User: The site on this exosome protein from Caldiarchaeum subterraneum mixes charged, polar and greasy side chains. How can an 80-residue minibinder suit them all?
Target: MLKLVKLTCRTHVYSTENIEKVKKAVKNILGENILPSSKTSLTGHFGDNITVLEYVGENPDQVGEIFKRVVARVGMSVVGVEERGGGGGKLHIRLDKQKAYLGEVAAEDIDPIKLEFTYVGDWREALKWQSIT
Starting binder: GMSLLERLAKEAEALAKGEYKDPEERRKALERVKKNIERIAPVMDFYDDPELARKLLRYIKKIPGIDPKKFEEAVKKMEQ

This is the structural model for those sequences.
């Protein structure tokens, strides 16, 4: 049994990027019903402003649907697994922010949309949802 | 951190100016620049910095082994 109970989605908005288009990229991944819960400005190494957008989902049906859709596209091999005692943990996925704006779901480590799922149960059950090709 | 556009501009400038002395390091940088061009060109309207985009195009045109056509078309659409 595997149940996804929470999603935290984070991404950066750099000073050279249009924030409304970054929000669109995230909405293409998460759907329209998850709203940003926080927005934090950071100063980069050379004084550039970086905005961090964070979205939080706590509806298990919605979170589970997002996870299944993402894993079907990128597979489990790119999922970081953080097991905790007590039959649960966290699953980490990094997605291409630029391709997300185009409506695509692809794994990418550089400048990603980061997804962190909190789960209970056996994460190996998710192998049934991945694309084999 | 740097945006993907800023990272691309930095590496493209170094390649255009011949700053990679080691052939293997130059080859790796060239592959990264090609990959990042393919990531950025379809989504140039994602960015609000046309001056950086034009500067990057000038460097890309100076790098042997890179076809600038897709990126040049993307920069032109950005300016419309």
């Amino acid at each position: 049994m595997l149940k996804l109970v929470k999603l935290t989605c984070r991404t950066h908005v750099y000073s050279t990027e249009n924030i409304e288009k970054v929000k669109k990229a995230v909405k293409n991944i998460l759907g329209e019903n998850i709203l940003p819960s926080s927005k934090t400005s950071l100063t980069g190494h050379f004084g550039d402003n970086i905005t961090v957008l964070e979205y939080v989902g706590e509806n298990p049906d919605q979170v589970g649907e997002i996870f299944k859709r993402v894993v079907a596209r990128v597979g489990m091999s790119v999922v970081g697994v953080e097991e905790r005692g007590g039959g649960g943990g966290k699953l980490h996925i990094r997605l291409d922010k630029q391709k997300a704006y185009l409506g695509e779901v692809a794994a990418e480590d550089i400048d990603p949309i980061k997804l962190e799922f909190t789960y209970v149960g056996d994460w190996r059950e998710a192998l049934k949802w991945q694309s084999i090709t | 951190g740097m945006s993907l556009l800023e990272r691309l501009a930095k590496e493209a400038e170094a390649l255009a100016k011949g700053e990679y002395k080691d052939p293997e390091e130059r080859r790796k940088a060239l592959e990264r620049v090609k990959k990042n061009i393919e990531r950025i060109a379809p989504v140039m309207d994602f960015y609000d910095d046309p001056e950086l985009a034009r500067k990057l195009l000038r460097y890309i045109k100076k790098i042997p082994g890179i076809d600038p056509k897709k990126f040049e078309e993307a920069v032109k659409k950005m300016e419309q």

Model: It has to cover greasy surface without leaving polar groups stranded. All structures and binding effects here are a model's informed guesses, not measurements. Swapped residues are the binder's, and their partners are the target's.

User: Loop residue Tyr47 touches Glu17 and hydrogen-bonds to Gln98. Asp48 touches Asn18 and pairs backbones with Thr16. Do serine in place of Tyr47 and asparagine in place of Asp48 weaken the interaction?

Model: Yes, the predicted interaction is far weaker, with no reliable placement of the binder. Serine may be too short for tyrosine's partners, but this variant cannot separate the swaps.

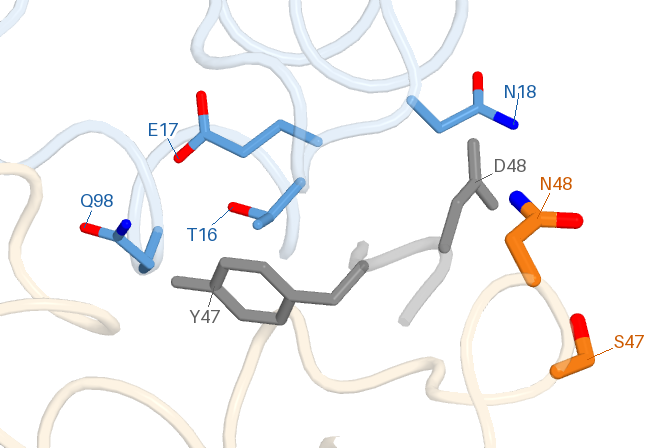
Ser47 and Asn48 overlaid on the earlier pose near Thr16, Glu17, Asn18 and Gln98, with old side chains gray, new ones orange and target residues blue. Dashes in these pictures mark polar contacts in a single prediction; the text follows the consensus of the predictions, so the two can differ.

User: In the same loop, Phe46 nestles among Glu17, Lys21, Val22, Lys97 and Tyr101, and pairs backbones with Asn18. With histidine in place of Phe46, would the variant bind less well than the working design?

Model: Yes, far less well in the prediction, and its position is uncertain. Histidine's smaller, polar ring probably suits the greasy parts of these neighbours poorly.

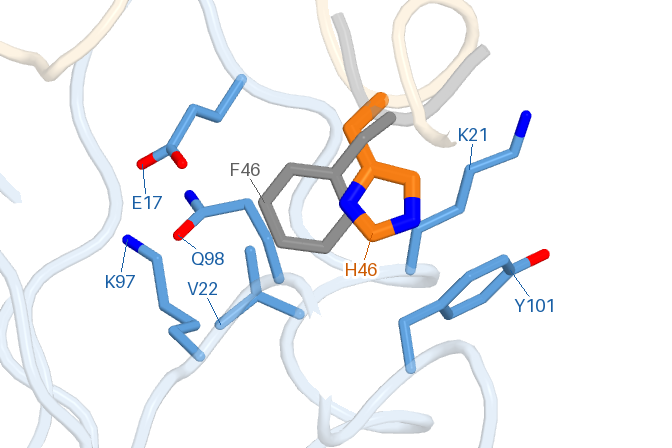
Histidine in place of Phe46, with Lys21, Val22 and Tyr101.

User: Can asparagine in place of Phe46, in that same pocket, be regarded as beneficial?

Model: No, it is predicted to be highly detrimental. No dependable complex emerges, plausibly because a short amide cannot replace the ring's nonpolar surface.

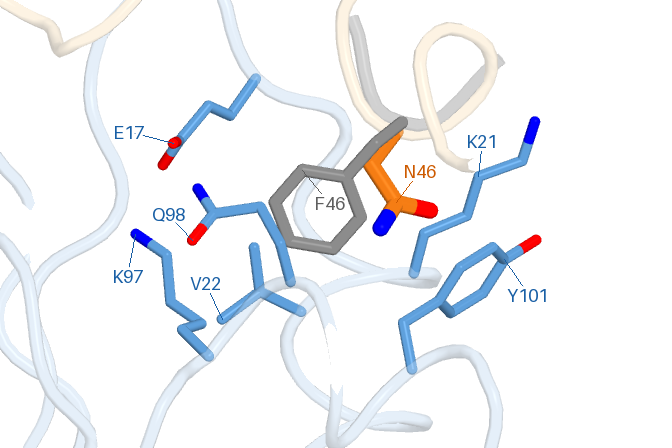
Asparagine in place of Phe46, overlaid on the earlier pose near Val22 and Tyr101.

User: Arg39, in helix 2, forms salt bridges with Asp96 and Glu108 and hydrogen-bonds to Gln98 and the Ile110 backbone. Loop residue Asp49 touches Thr16. Does asparagine in place of both weaken binding?

Model: Yes, predicted binding falls sharply, and the docking is unresolved. Losing the positive charge beside the acids is a likely cause, though the other swap may contribute.

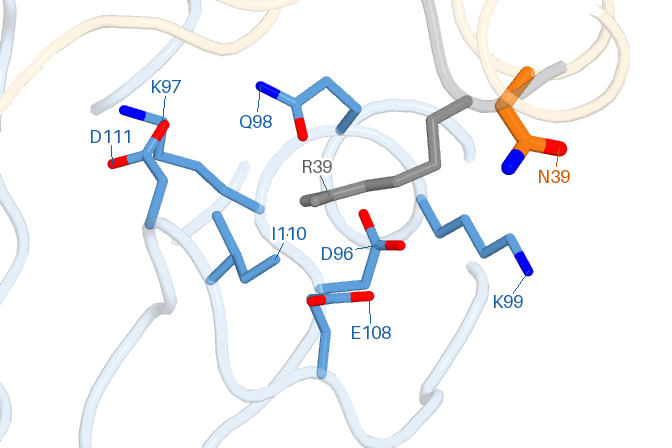
Asparagine in place of Arg39, with Asp96, Gln98 and Glu108.

User: Met2, near the chain's start, only grazes Tyr14, while Asp48 meets Thr16 and Asn18. Do valine in place of Met2 and serine in place of Asp48 weaken the interaction?

Model: No, the modelled interaction is essentially unaffected, and the working design stays. Valine also grazes Tyr14. Ser48 loses Asn18, and Glu6 loses Thr16, but the backbone bond to Thr16 survives, presumably because it needs no carboxylate.

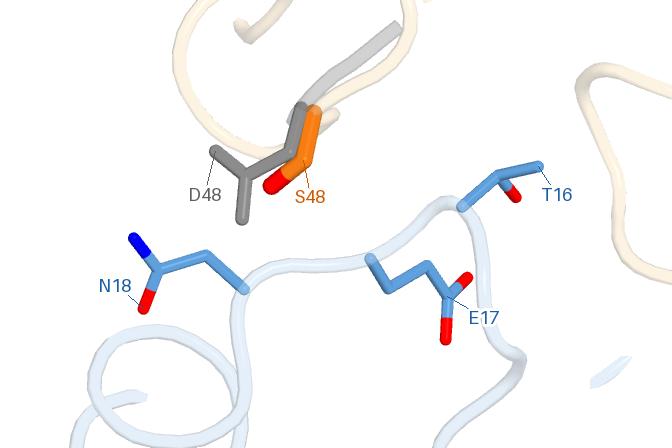
Serine in place of Asp48, with Thr16, Glu17 and Asn18.

User: Leu4, in helix 1, rests against Gln98. With phenylalanine in place of both Leu4 and the peripheral Met2, would the variant bind less well?

Model: Yes, it is expected to bind far less well, with no settled arrangement. The rings may crowd this edge, but either could be responsible.

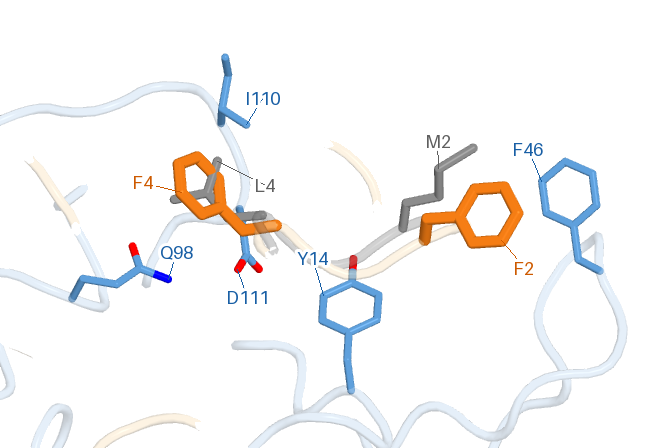
Phenylalanine in place of Met2 and Leu4, with the target's Tyr14, Gln98 and Ile110.

User: Glu6, also in helix 1, touches Thr16. Is glutamine in place of Glu6 beneficial?

Model: No, it is computed to be inconsequential and is not kept. The similarly shaped glutamine still touches Thr16, suggesting that this contact needs no charge.

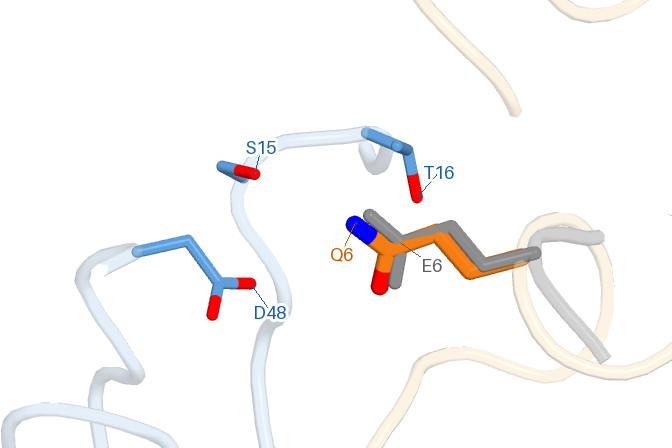
Glutamine in place of Glu6, with the target's Ser15, Thr16 and Asp48.

User: Next door, Arg7 leans on Ile110. Does glutamine in place of Arg7 weaken binding?

Model: No, predicted binding looks unaffected, and arginine stays. Glutamine only brushes Ile110, so that contact probably contributes little.

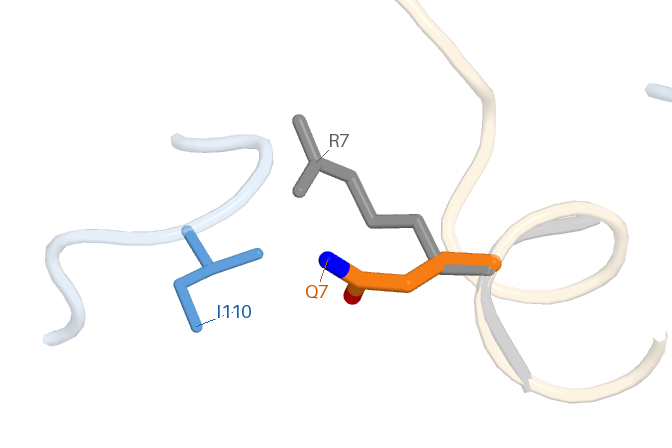
Glutamine in place of Arg7, with Ile110.

User: Arg39 bridges to Asp96 and Glu108, and Asp48 meets Thr16 and Asn18. Do asparagine in place of Arg39 and glutamate in place of Asp48 weaken the interaction?

Model: Yes, greatly, according to the model, which cannot place the binder with confidence. Both variants with Asn39 fare badly, implicating the lost charge without isolating it.

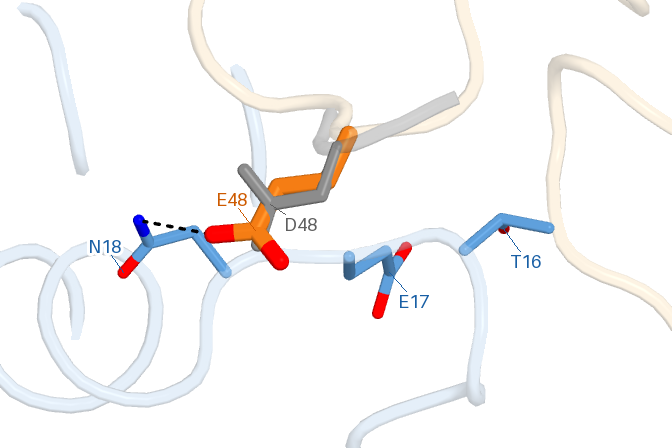
Glutamate in place of Asp48, with Thr16, Glu17 and Asn18.

User: Would a variant with only serine in place of Tyr47, the partner of Glu17 and Gln98, bind less well?

Model: Yes, far less well by prediction, with no trustworthy docking. This swap alone could thus explain the earlier paired loss. The ring may both cover Glu17 and brace the loop.

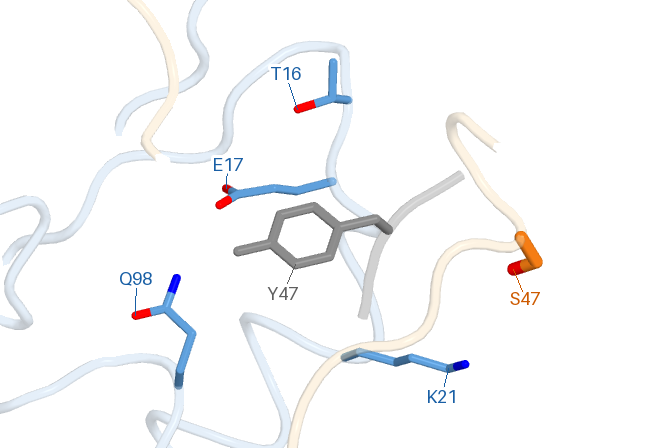
Serine in place of Tyr47, overlaid on the earlier pose near Glu17 and Gln98.

User: Take tyrosine in place of Glu6, beside Thr16, and phenylalanine in place of Tyr47, beside Glu17 and Gln98. Is that beneficial?

Model: No, it is predicted to be detrimental, though less severely than Ser47. The binding geometry is uncertain. The missing hydroxyl at 47 or the added bulk at 6 could be responsible.

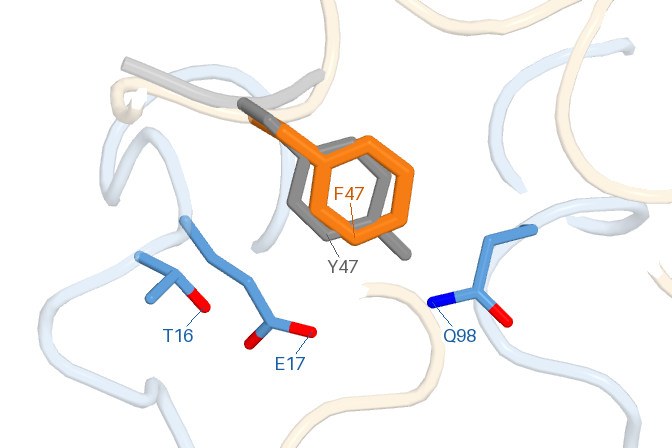
Phenylalanine in place of Tyr47, with Thr16, Glu17 and Gln98.

User: Met2 skims Tyr14, and Phe46 sits by Val22 and Tyr101. Do lysine in place of Met2 and glutamine in place of Phe46 weaken binding?

Model: Yes, computed binding is far weaker, and no clear complex forms. That fits the other polar replacements at 46, although lysine's share is unknown.

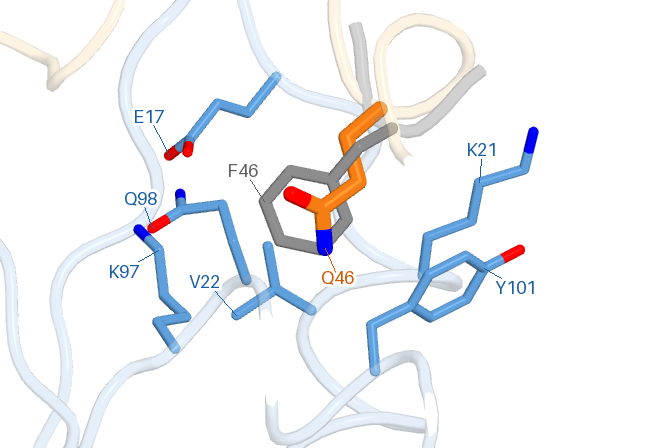
Glutamine in place of Phe46, with Lys21, Val22 and Tyr101.

User: Arg39 engages Asp96, Gln98, Glu108 and Ile110, while Met78, in helix 4, has no lasting target contact. Do lysine in place of Arg39 and arginine in place of Met78 weaken the interaction?

Model: No, the predicted interaction tightens, and this becomes the working design. Lys39 keeps the salt bridges but drops the hydrogen bonds, and Arg78 stays clear of the target. Ser3 gains contact with Glu17, Asp45 with Tyr101, and Phe46 with Gln98. Lysine may supply the charge while letting the loop settle, but neither swap can be credited alone.

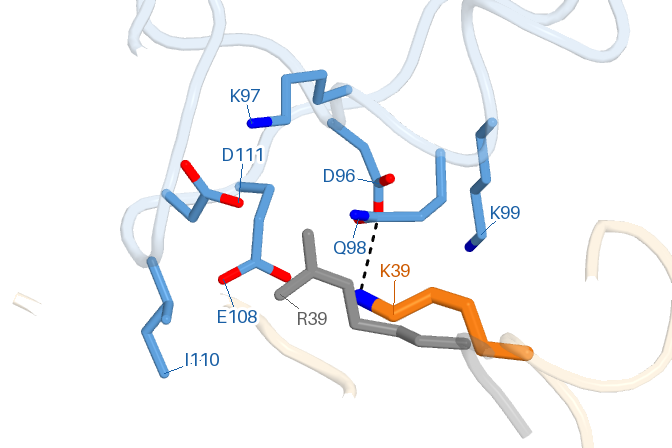
Lysine in place of Arg39, with Asp96, Gln98 and Glu108.

User: Phe46 now has Gln98 among its pocket neighbours, and Asp49 touches Thr16. With threonine in place of both, would the variant bind less well than the new working design?

Model: Yes, less well in the model. Thr46 keeps the Asn18 backbone bond and touches Lys21 and Tyr101, but loses Glu17, Val22, Lys97 and Gln98. Thr49 still meets Thr16. The binder's Ser3 leaves Glu17, and its Glu6 nears the target's like-charged Asp48. An underfilled pocket is the likeliest cause.

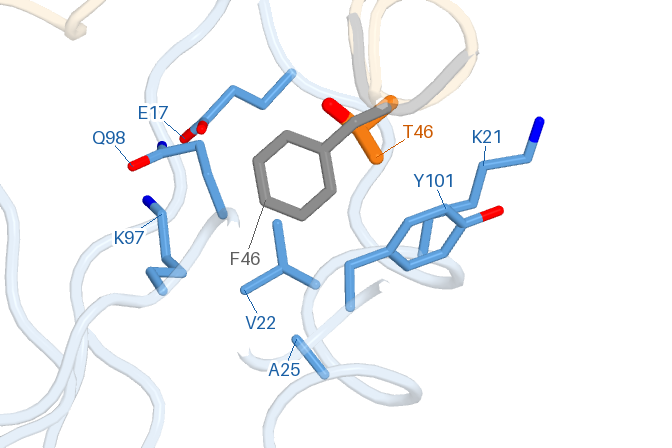
Threonine in place of Phe46, with Lys21, Val22, Lys97 and Tyr101.

User: Leu8, in helix 1, makes no persistent target contact, and loop residue Val43 lies against Gln98, Tyr101 and Leu102. Is isoleucine in place of both beneficial?

Model: Yes, it is predicted to be beneficial, and both swaps enter the working design. Ile43 keeps the same partners, Ile8 has none, and Tyr47 loses its hydrogen bond to Gln98. The extra carbon at 43 may fill the greasy patch better, though Ile8 could help from within the binder.

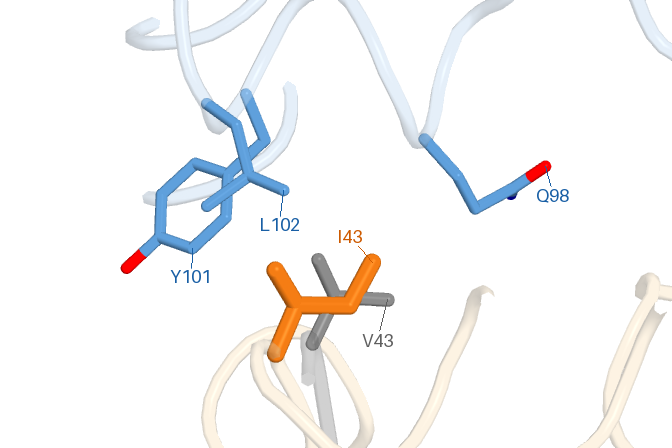
Isoleucine in place of Val43, with Gln98, Tyr101 and Leu102.

User: Ile37, in helix 2, has no regular partner on the target. Does leucine in place of Ile37 weaken binding?

Model: No, it strengthens predicted binding and is kept. Leu37 stays off the target too, and Arg7 loses Ile110, so the contacts do not explain the gain. Leucine's greater preference for helices might play a part.

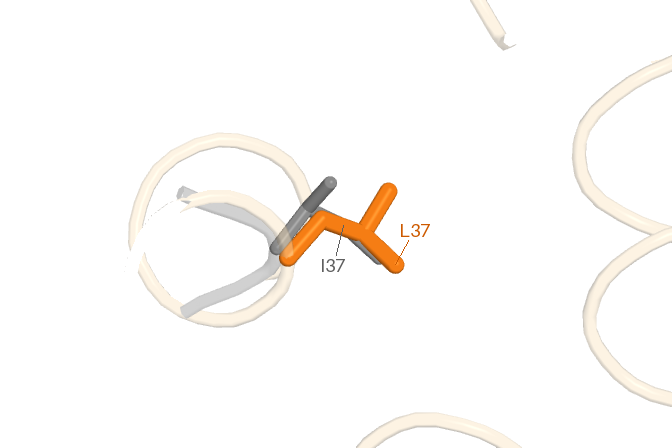
Leucine in place of Ile37, with no target residue close enough to draw.

User: Which design is best overall?

Model: This last one, carrying Ile8, Leu37, Lys39, Ile43 and Arg78. Its modelled interface is confident, and it is predicted to bind far better than the start.
Final binder: GMSLLERIAKEAEALAKGEYKDPEERRKALERVKKNLEKIAPIMDFYDDPELARKLLRYIKKIPGIDPKKFEEAVKKREQ

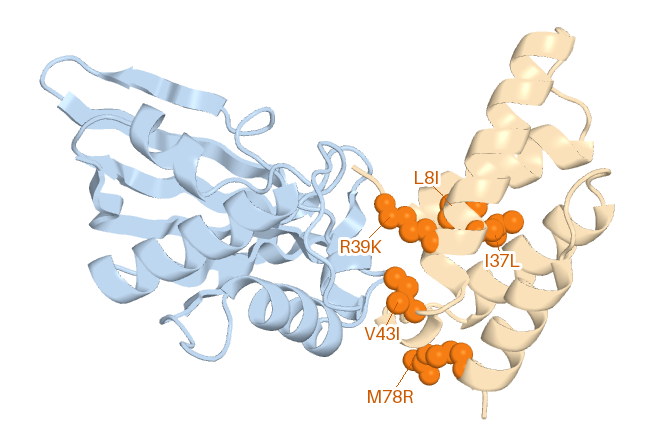
The final complex, with the target pale blue, the binder pale orange and changed side chains as orange spheres.

User: What does this target want from a binder?

Model: The predictions favor an interface built around the binder's loop from 43 to 49. Position 46 wants a large nonpolar ring, phenylalanine, in the pocket by the target's Lys21, Val22, Lys97 and Tyr101. Position 43 suits a branched, greasy side chain against Tyr101 and Leu102. Tyrosine is favored at 47, against Glu17, although its hydrogen bond appears dispensable. Asp45, never varied, forms a salt bridge with Lys21 and a hydrogen bond with Tyr101. Backbone bonds from 46 to Asn18 and from 48 to Thr16 secure the loop.

Outside the loop, the predictions favor a positive charge at 39, where the final lysine bridges to Asp96 and touches Lys99. Positions 6 and 7 each tolerate glutamine. They argue against smaller, polar residues at 46, serine at 47 and, less certainly, asparagine at 39 or added aromatic bulk near the chain's start.